Q: The target is protein activator of alkane oxidation PraB, from Actinomadura.

Target sequence: MSRIKKIAAIASTSAAATAIAVAATAAPALAWTAGPYTANLSGNMTIDAGTAVTCSGSTLSGALAADGSLTVTSASISGCPASVTPKNLPWSGSLGGGNASISGFSVEALGCTYGGTINGTYSGGDTLPATVTFSNQKVSATGGFCLVQSVTLTATYVFSQ

Starting binder: DDDDEVTEEELEEMFEEVLAQPTLDAAIEKGKDLYRRILRKLNENFLRRLRRRVERARRRYGNSPGVIILTRVYLAARWELRRRQD

This is the structural model for those sequences.
């Protein structure tokens, strides 16, 4: 009989007022595919503290949300002339509109912890894979015994799923 | 009283100790020691001599671990002197 059609008709009118509360009927407002991601260094990372040094590898991983927010839950930086240890994980970040950021980025090297927000850019729309370039991003001493108060870093990562 | 401060010979020995280190991780420890010792001697003339000494080391050794750390010691000293003059 028509009971199923009555439920459907009721859902179309009152669900318009409460459609936002019923997330299953909301149009996707968010472009990213939620889930785990990996970001691998493309080329070398450059760290400049008066004399530039390079690192040959780095991997970030964590979770990406549909709104472009992300966490970095694991990080490694390798192939450097000194040990570089990620600190204060997890880090928070975001992707959207061609802009990327990682807040609370933190590494320890040569007895000094450096931290700050790093900002990058990408092209090609709000979808992975995305090649994100961080250019000359300044991070500052936050702890330890630091000869240099800040360093700048340049790195390109391919974020993928 | 002249036994409170590091001598120029001791400073040169510390400089050479930084240069002798095979890795950045080892060189930084000696560089920190050197930096702590130069703070009491720091003035414009000393900073110029330090710069020249680092440049001489770079010409001889390139960007060895010791030279990288000595460059950072120079930059730290330069920053500190500028800070004191404000």
């Amino acid at each position: 009989m028509s009971r199923i059609k009555k439920i459907a008709a009721i859902a179309s009118t009152s669900a318009a007022a409460t459609a936002i509360a019923v997330a299953a009927t909301a149009a996707p407002a968010l472009a990213w595919t939620a889930g785990p991601y990996t970001a691998n260094l493309s080329g070398n990372m450059t760290i400049d503290a008066g004399t530039a040094v390079t690192c040959s590898g780095s991997t970030l991983s964590g979770a990406l949300a549909a709104d472009g927010s992300l966490t970095v839950t694991s990080a490694s930086i390798s192939g450097c002339p000194a040990s570089v240890t990620p600190k204060n994980l997890p880090w928070s970040g975001s992707l959207g509109g061609g802009n990327a950021s990682i807040s609370g980025f933190s590494v320890e090297a040569l007895g000094c912890t450096y931290g700050g927000t790093i900002n990058g850019t990408y092209s090609g729309g709000d979808t992975l894979p995305a090649t994100v370039t961080f250019s000359n991003q300044k991070v500052s001493a936050t702890g330890g015994f630091c000869l240099v108060q800040s360093v700048t870093l340049t790195a390109t990562y391919v974020f993928s799923q | 009283d002249d036994d409170d401060e590091v001598t120029e010979e001791e400073l040169e020995e510390m400089f050479e100790e930084v240069l002798a280190q095979p890795t950045l991780d080892a060189a930084i420890e000696k560089g920190k020691d050197l930096y702590r010792r130069i703070l009491r001697k720091l003035n414009e003339n000393f900073l110029r001599r330090l710069r020249r000494r680092v440049e001489r080391a770079r010409r001889r050794y390139g960007n060895s671990p010791g030279v990288i750390i000595l460059t950072r010691v120079y930059l730290a000293a330069r920053w500190e002197l500028r800070r004191r003059q404000d």

All structures and changes in binding here are computed predictions, not measurements.

The first design makes R72Y and W79R in the binder's helix 4. What happens?

A: Arg72 starts out against the target's Leu147 and Val148, and Trp79 against its Gln149. The pair is predicted to bind far better and becomes the baseline. Tyr72 keeps the old contacts and adds the target's Ala49 and Leu110. Arg79 stays on Gln149 and hydrogen bonds to the backbone of Leu147, which binder Val73 now touches too. An aromatic ring plausibly suits these nonpolar loop residues, but the credit cannot be divided between the mutations.

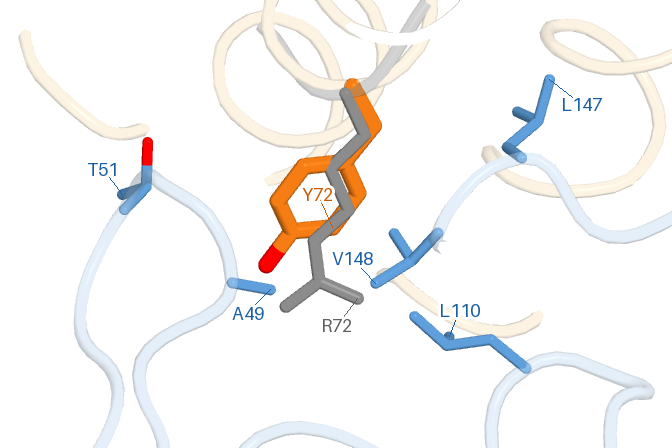
R72Y near target Ala49, Leu110, Leu147 and Val148, with the old side chain gray, the new one orange and target residues blue. Only one of the repeated predictions is pictured each time, with dashes for its possible hydrogen bonds; the text counts only contacts that most of the models share.

Q: What about G31K in helix 2 with I68V in helix 4?

A: Gly31 only grazes the target's Leu147, as Ile68 does its Thr51. This design underperforms badly in silico, so the baseline stays. Neither new residue can be placed reliably. Lysine may not fit where glycine sits, although the shorter valine could also contribute.

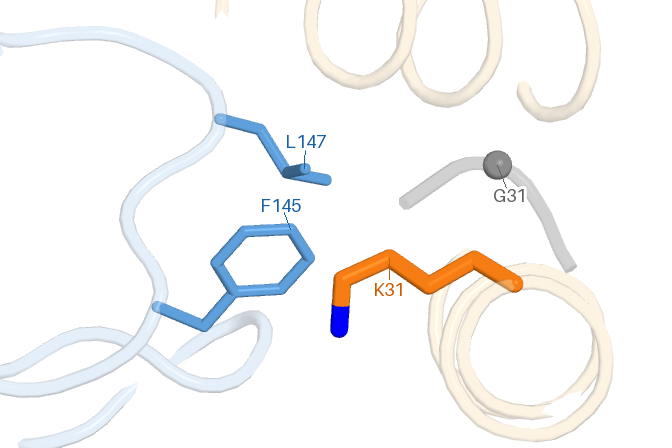
G31K beside target Phe145 and Leu147.

Q: And T7D, in a binder loop?

A: Thr7 has no lasting contact with the target. Predicted binding is about the same, and the mutation is not kept. Asp7 also stays off the interface, which probably explains why.

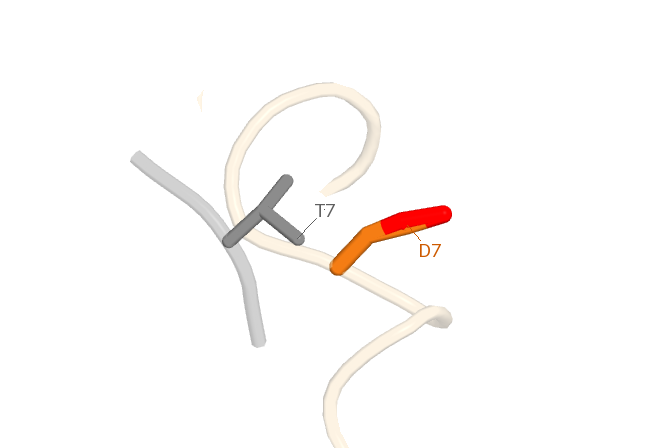
T7D, with the old binder overlaid on the new pose and no target residue near enough to draw.

Q: How does L75R in helix 4 fare?

A: Leu75 rests on the target's Gly50. The swap is computed to be favorable, and Arg75 joins the baseline. It rests on the same glycine, so the contacts do not explain the gain.

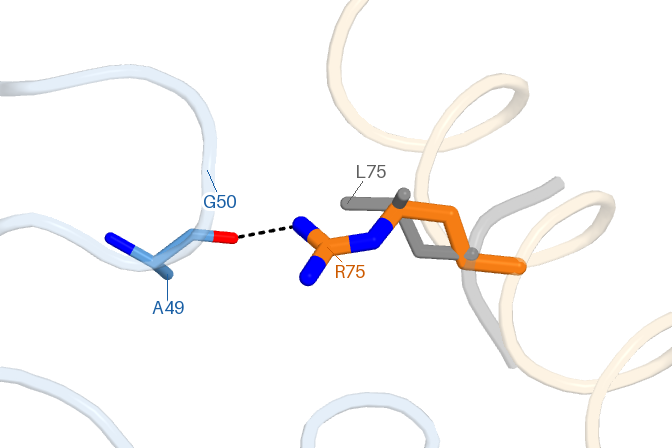
L75R next to target Ala49 and Gly50.

Q: What does L24Q do in helix 2?

A: Leu24 lies against the target's Pro81 and Ala82. With glutamine the design is predicted to bind far worse, so leucine stays. No dependable placement emerges for Gln24. Proline and alanine offer a nonpolar surface, which is probably a poor partner for an amide that needs hydrogen bonds.

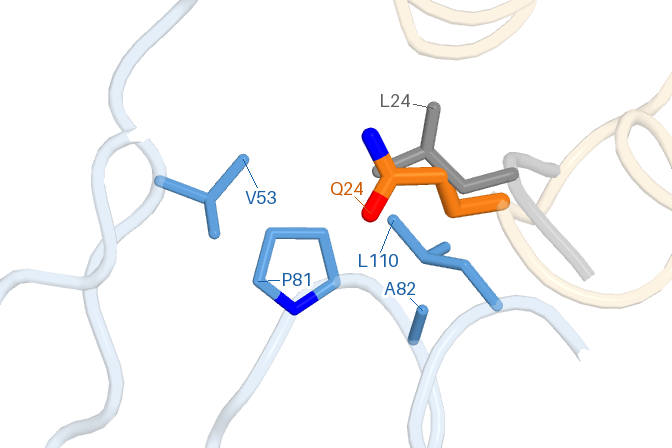
L24Q among target Val53, Pro81, Ala82 and Leu110.

Q: What comes of I68W in helix 4?

A: Ile68 touches the target's Thr51 in the baseline. The mutation is computed to be strongly unfavorable and is dropped. Trp68 keeps Thr51 and reaches the target's Val53 and Leu110, but binder Leu24 loses target Pro81, and binder Ile28 loses target Leu147. The bulky ring seems to gain its contacts at the expense of how helix 2 sits.

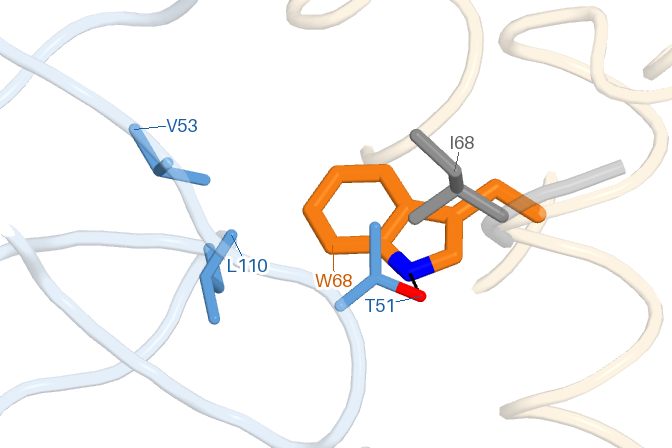
I68W with target Thr51, Val53 and Leu110.

Q: Back at binder position 24, what about L24Y?

A: Leucine there covers the target's Pro81 and Ala82. Tyrosine comes out about level in silico, and the baseline is unchanged. Tyr24 covers the same pair, though binder Asp25 no longer packs against Ala82. The ring can apparently supply the nonpolar surface that glutamine lacks.

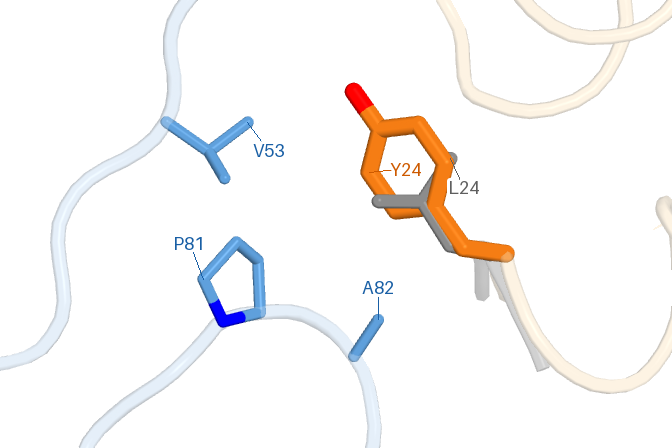
L24Y near target Val53, Pro81 and Ala82.

Q: And L24G?

A: This removes the side chain that meets the target's Pro81 and Ala82. The design underperforms in silico and is set aside. Gly24 only brushes those residues and target Leu110. The binder's Ile69 and Tyr72 pick up Leu110, while its Lys32 loses a hydrogen bond to the backbone of target Gly111. Taken together, the variants suggest that position 24 needs a sizeable, largely hydrophobic side chain.

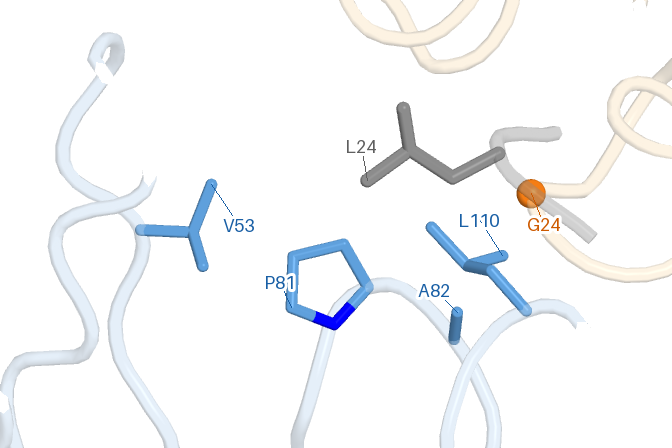
L24G with target Val53, Pro81, Ala82 and Leu110.

Q: Suppose Y35L in helix 2 is combined with A76W in helix 4?

A: Tyr35 leans on the target's Phe145 and Leu147, and Ala76 just reaches Leu147. The combination is predicted to bind worse and is not adopted. Leu35 retains both partners, while Trp76 contacts them too and hydrogen bonds to the backbone of target Cys146. These added contacts leave the loss unexplained. Either removing the tyrosine ring or crowding the patch with tryptophan might be responsible.

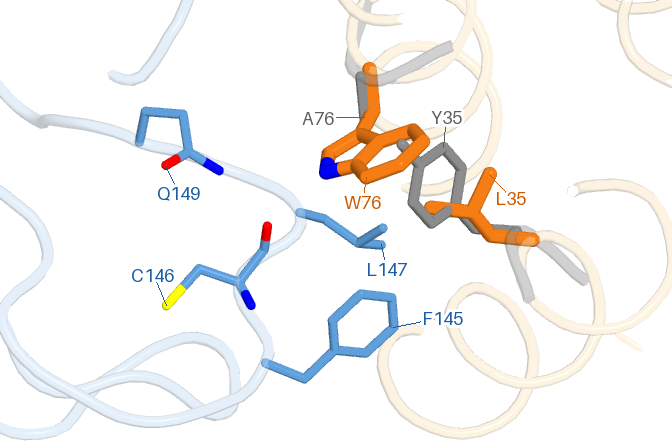
Y35L and A76W around target Phe145, Cys146, Leu147 and Gln149.

Q: How about R60E in helix 3 with Y72L in helix 4?

A: Arg60 makes no consistent target contact, while Tyr72 now sits against the target's Ala49 and Val148. Computed binding hardly moves, and neither mutation is kept. Glu60 stays clear of the target, and Leu72 holds only Val148. This suggests that an aliphatic side chain can serve at position 72, so the ring may be dispensable.

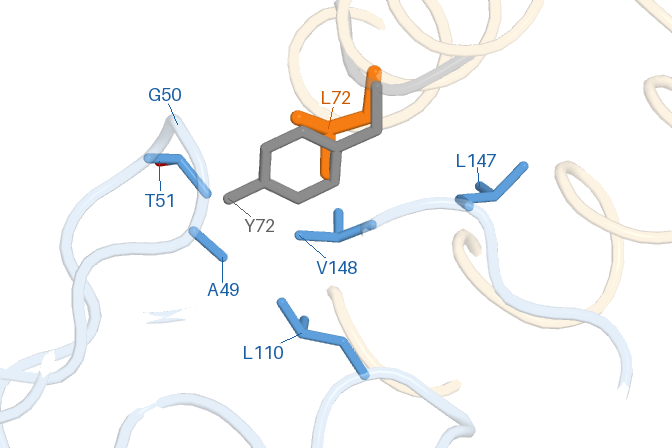
Y72L near target Ala49, Leu110, Leu147 and Val148.

Q: What is the effect of D25N and I28Y, both in helix 2?

A: Asp25 touches the target's Ala82 and hydrogen bonds to the backbone and side chain of its Ser83. Ile28 contacts the target's Leu110 and Leu147. The pair is computed to be unfavorable, so the baseline stands.

Asn25 keeps Ala82 but loses the bonds to Ser83. Tyr28 keeps the isoleucine's partners and bonds to the target backbone at Leu110 and Phe145. Meanwhile binder Lys32 loses its bond to target Gly111, and binder Val73 comes off Leu147. The cost could lie in giving up a carboxylate, a strong hydrogen bond acceptor, or in the tyrosine's bulk.

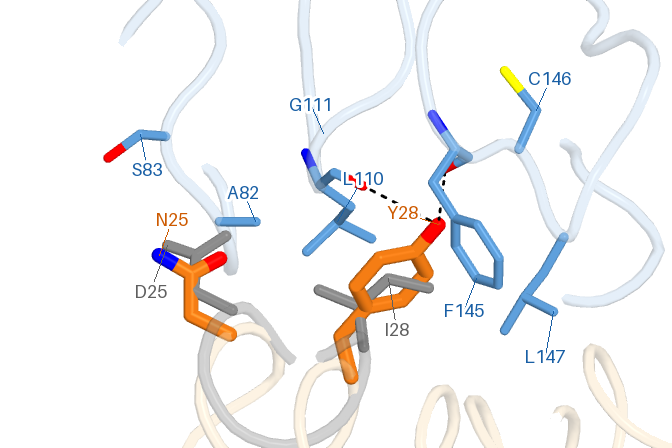
I28Y and D25N with target Ala82, Ser83, Leu110, Phe145 and Leu147.

Q: What does E29N do in the same helix?

A: Glu29 makes only glancing contact with the target's Gly111. The prediction is essentially unchanged, and glutamate stays. Asn29 has no persistent contact, so that light touch seems to matter little.

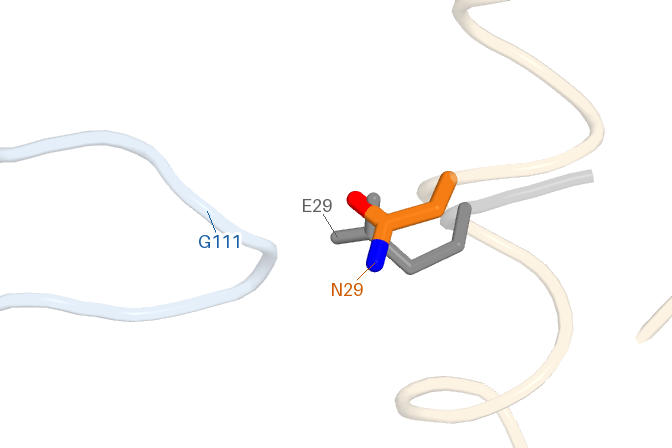
E29N beside target Gly111.

Q: And D86Q, at the binder's C-terminus?

A: Asp86 is in a loop that does not engage the target. The mutation is about neutral in silico and is left out. Gln86 finds no stable partner either, so the charge here is probably unimportant to the interface.

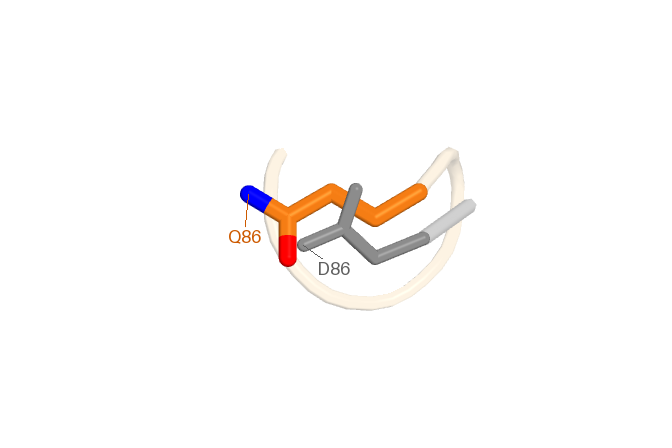
D86Q, with no target residue close enough to show.

Q: What happens with I28A in helix 2?

A: Ile28 sits against the target's Leu110 and Leu147. Alanine outperforms it in silico and enters the baseline. Ala28 touches only Leu110, and binder Lys32 shifts its hydrogen bond from the backbone of target Gly111 to that of Leu110. A small side chain may let the helix settle better against this loop. That would fit the result with Tyr28, although that design also changes Asp25.

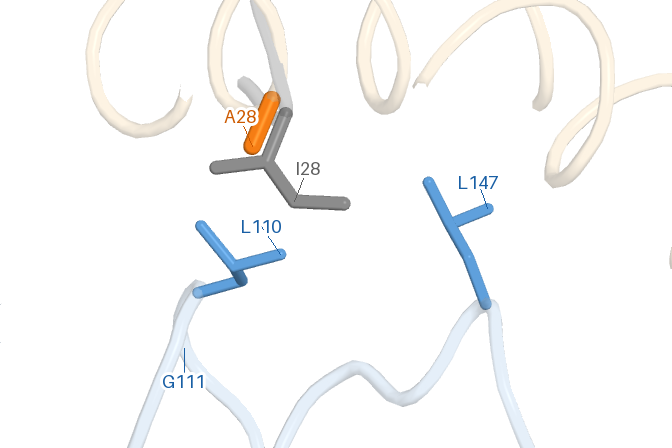
I28A near target Leu110, Gly111 and Leu147.

Q: How does Y35Q compare, further along that helix?

A: Tyr35 lies across the target's Phe145 and Leu147. The glutamine design is predicted to bind much worse, so tyrosine is retained. Gln35 still reaches both residues, but binder Val73 loses Leu147. A polar amide is probably a poor substitute for a broad ring against these hydrophobic side chains, even when it has the same neighbors.

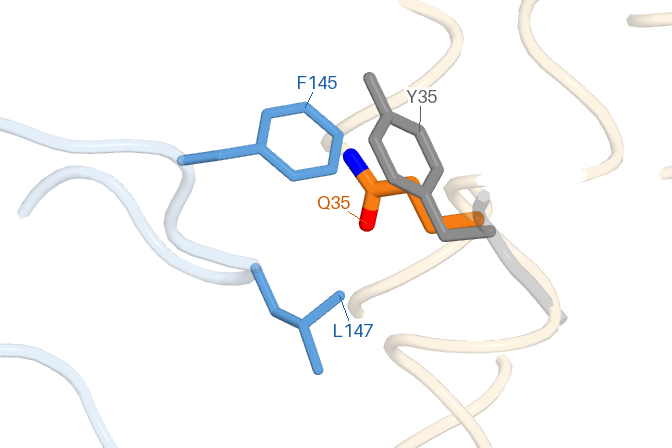
Y35Q against target Phe145 and Leu147.

Q: What about V73W with R75T in helix 4?

A: Val73 contacts the target's Leu147, and Arg75 now skims its Ala49 and Gly50. In silico the design underperforms by a wide margin, and both mutations are discarded. Trp73 still meets Leu147, while Thr75 has no regular contact. Binder Leu24 gains target Leu110, but binder Lys32 loses its bond to Leu110 and its packing against Leu147. Tryptophan may disturb helix 2, and losing the favorable Arg75 may also hurt; the effects cannot be separated.

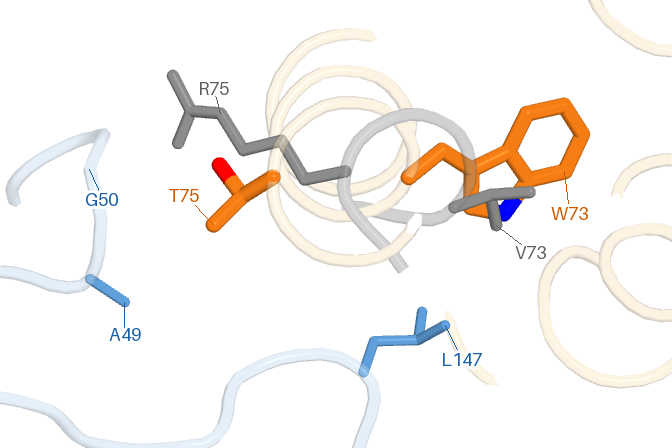
R75T and V73W with target Ala49, Gly50 and Leu147.

Q: Which design is best overall?

A: It is the one carrying I28A, R72Y, L75R and W79R. It is predicted to bind far better than the start, with a confidently modelled interface.

Its sequence: DDDDEVTEEELEEMFEEVLAQPTLDAAAEKGKDLYRRILRKLNENFLRRLRRRVERARRRYGNSPGVIILTYVYRAARRELRRRQD

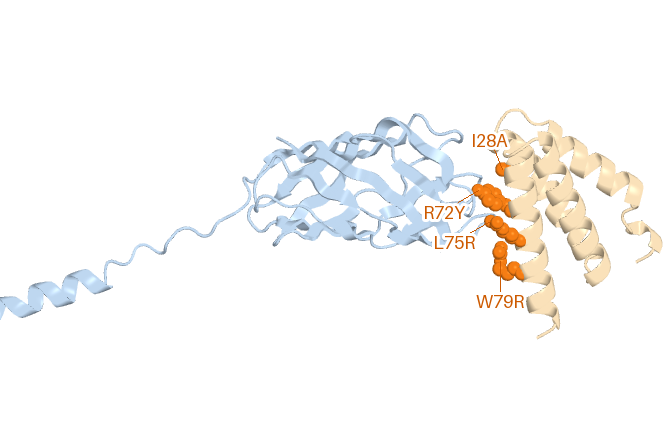
The whole final complex, with the target pale blue, the binder pale orange and side chains that differ from the start as orange spheres.

Q: So what does this target want from a binder?

A: The predictions favor helices 2 and 4 presenting a mostly nonpolar face to the target's loops, especially around its Leu110, Phe145 and Leu147. On the binder, that means leucine or tyrosine at 24, a small alanine at 28, tyrosine at 35, and tyrosine or probably leucine at 72, supported by Ile68, Val73 and Ala76.

The favored design also hydrogen bonds from Asp25 to target Ser83, from Lys32 to the backbone of target Leu110, and from Arg79 to the backbone of target Leu147. Arginine is preferred to leucine at 75, while the mutations at binder positions 7, 29, 60 and 86 appear to matter little.

The predictions argue against glutamine at 24 or 35, glycine at 24 and tryptophan at 68. Large residues at 28, 31, 73 and 76 are also suspect, though each appears only alongside another mutation. On these loops, a side chain that fits seems to count for more than one that reaches extra neighbors.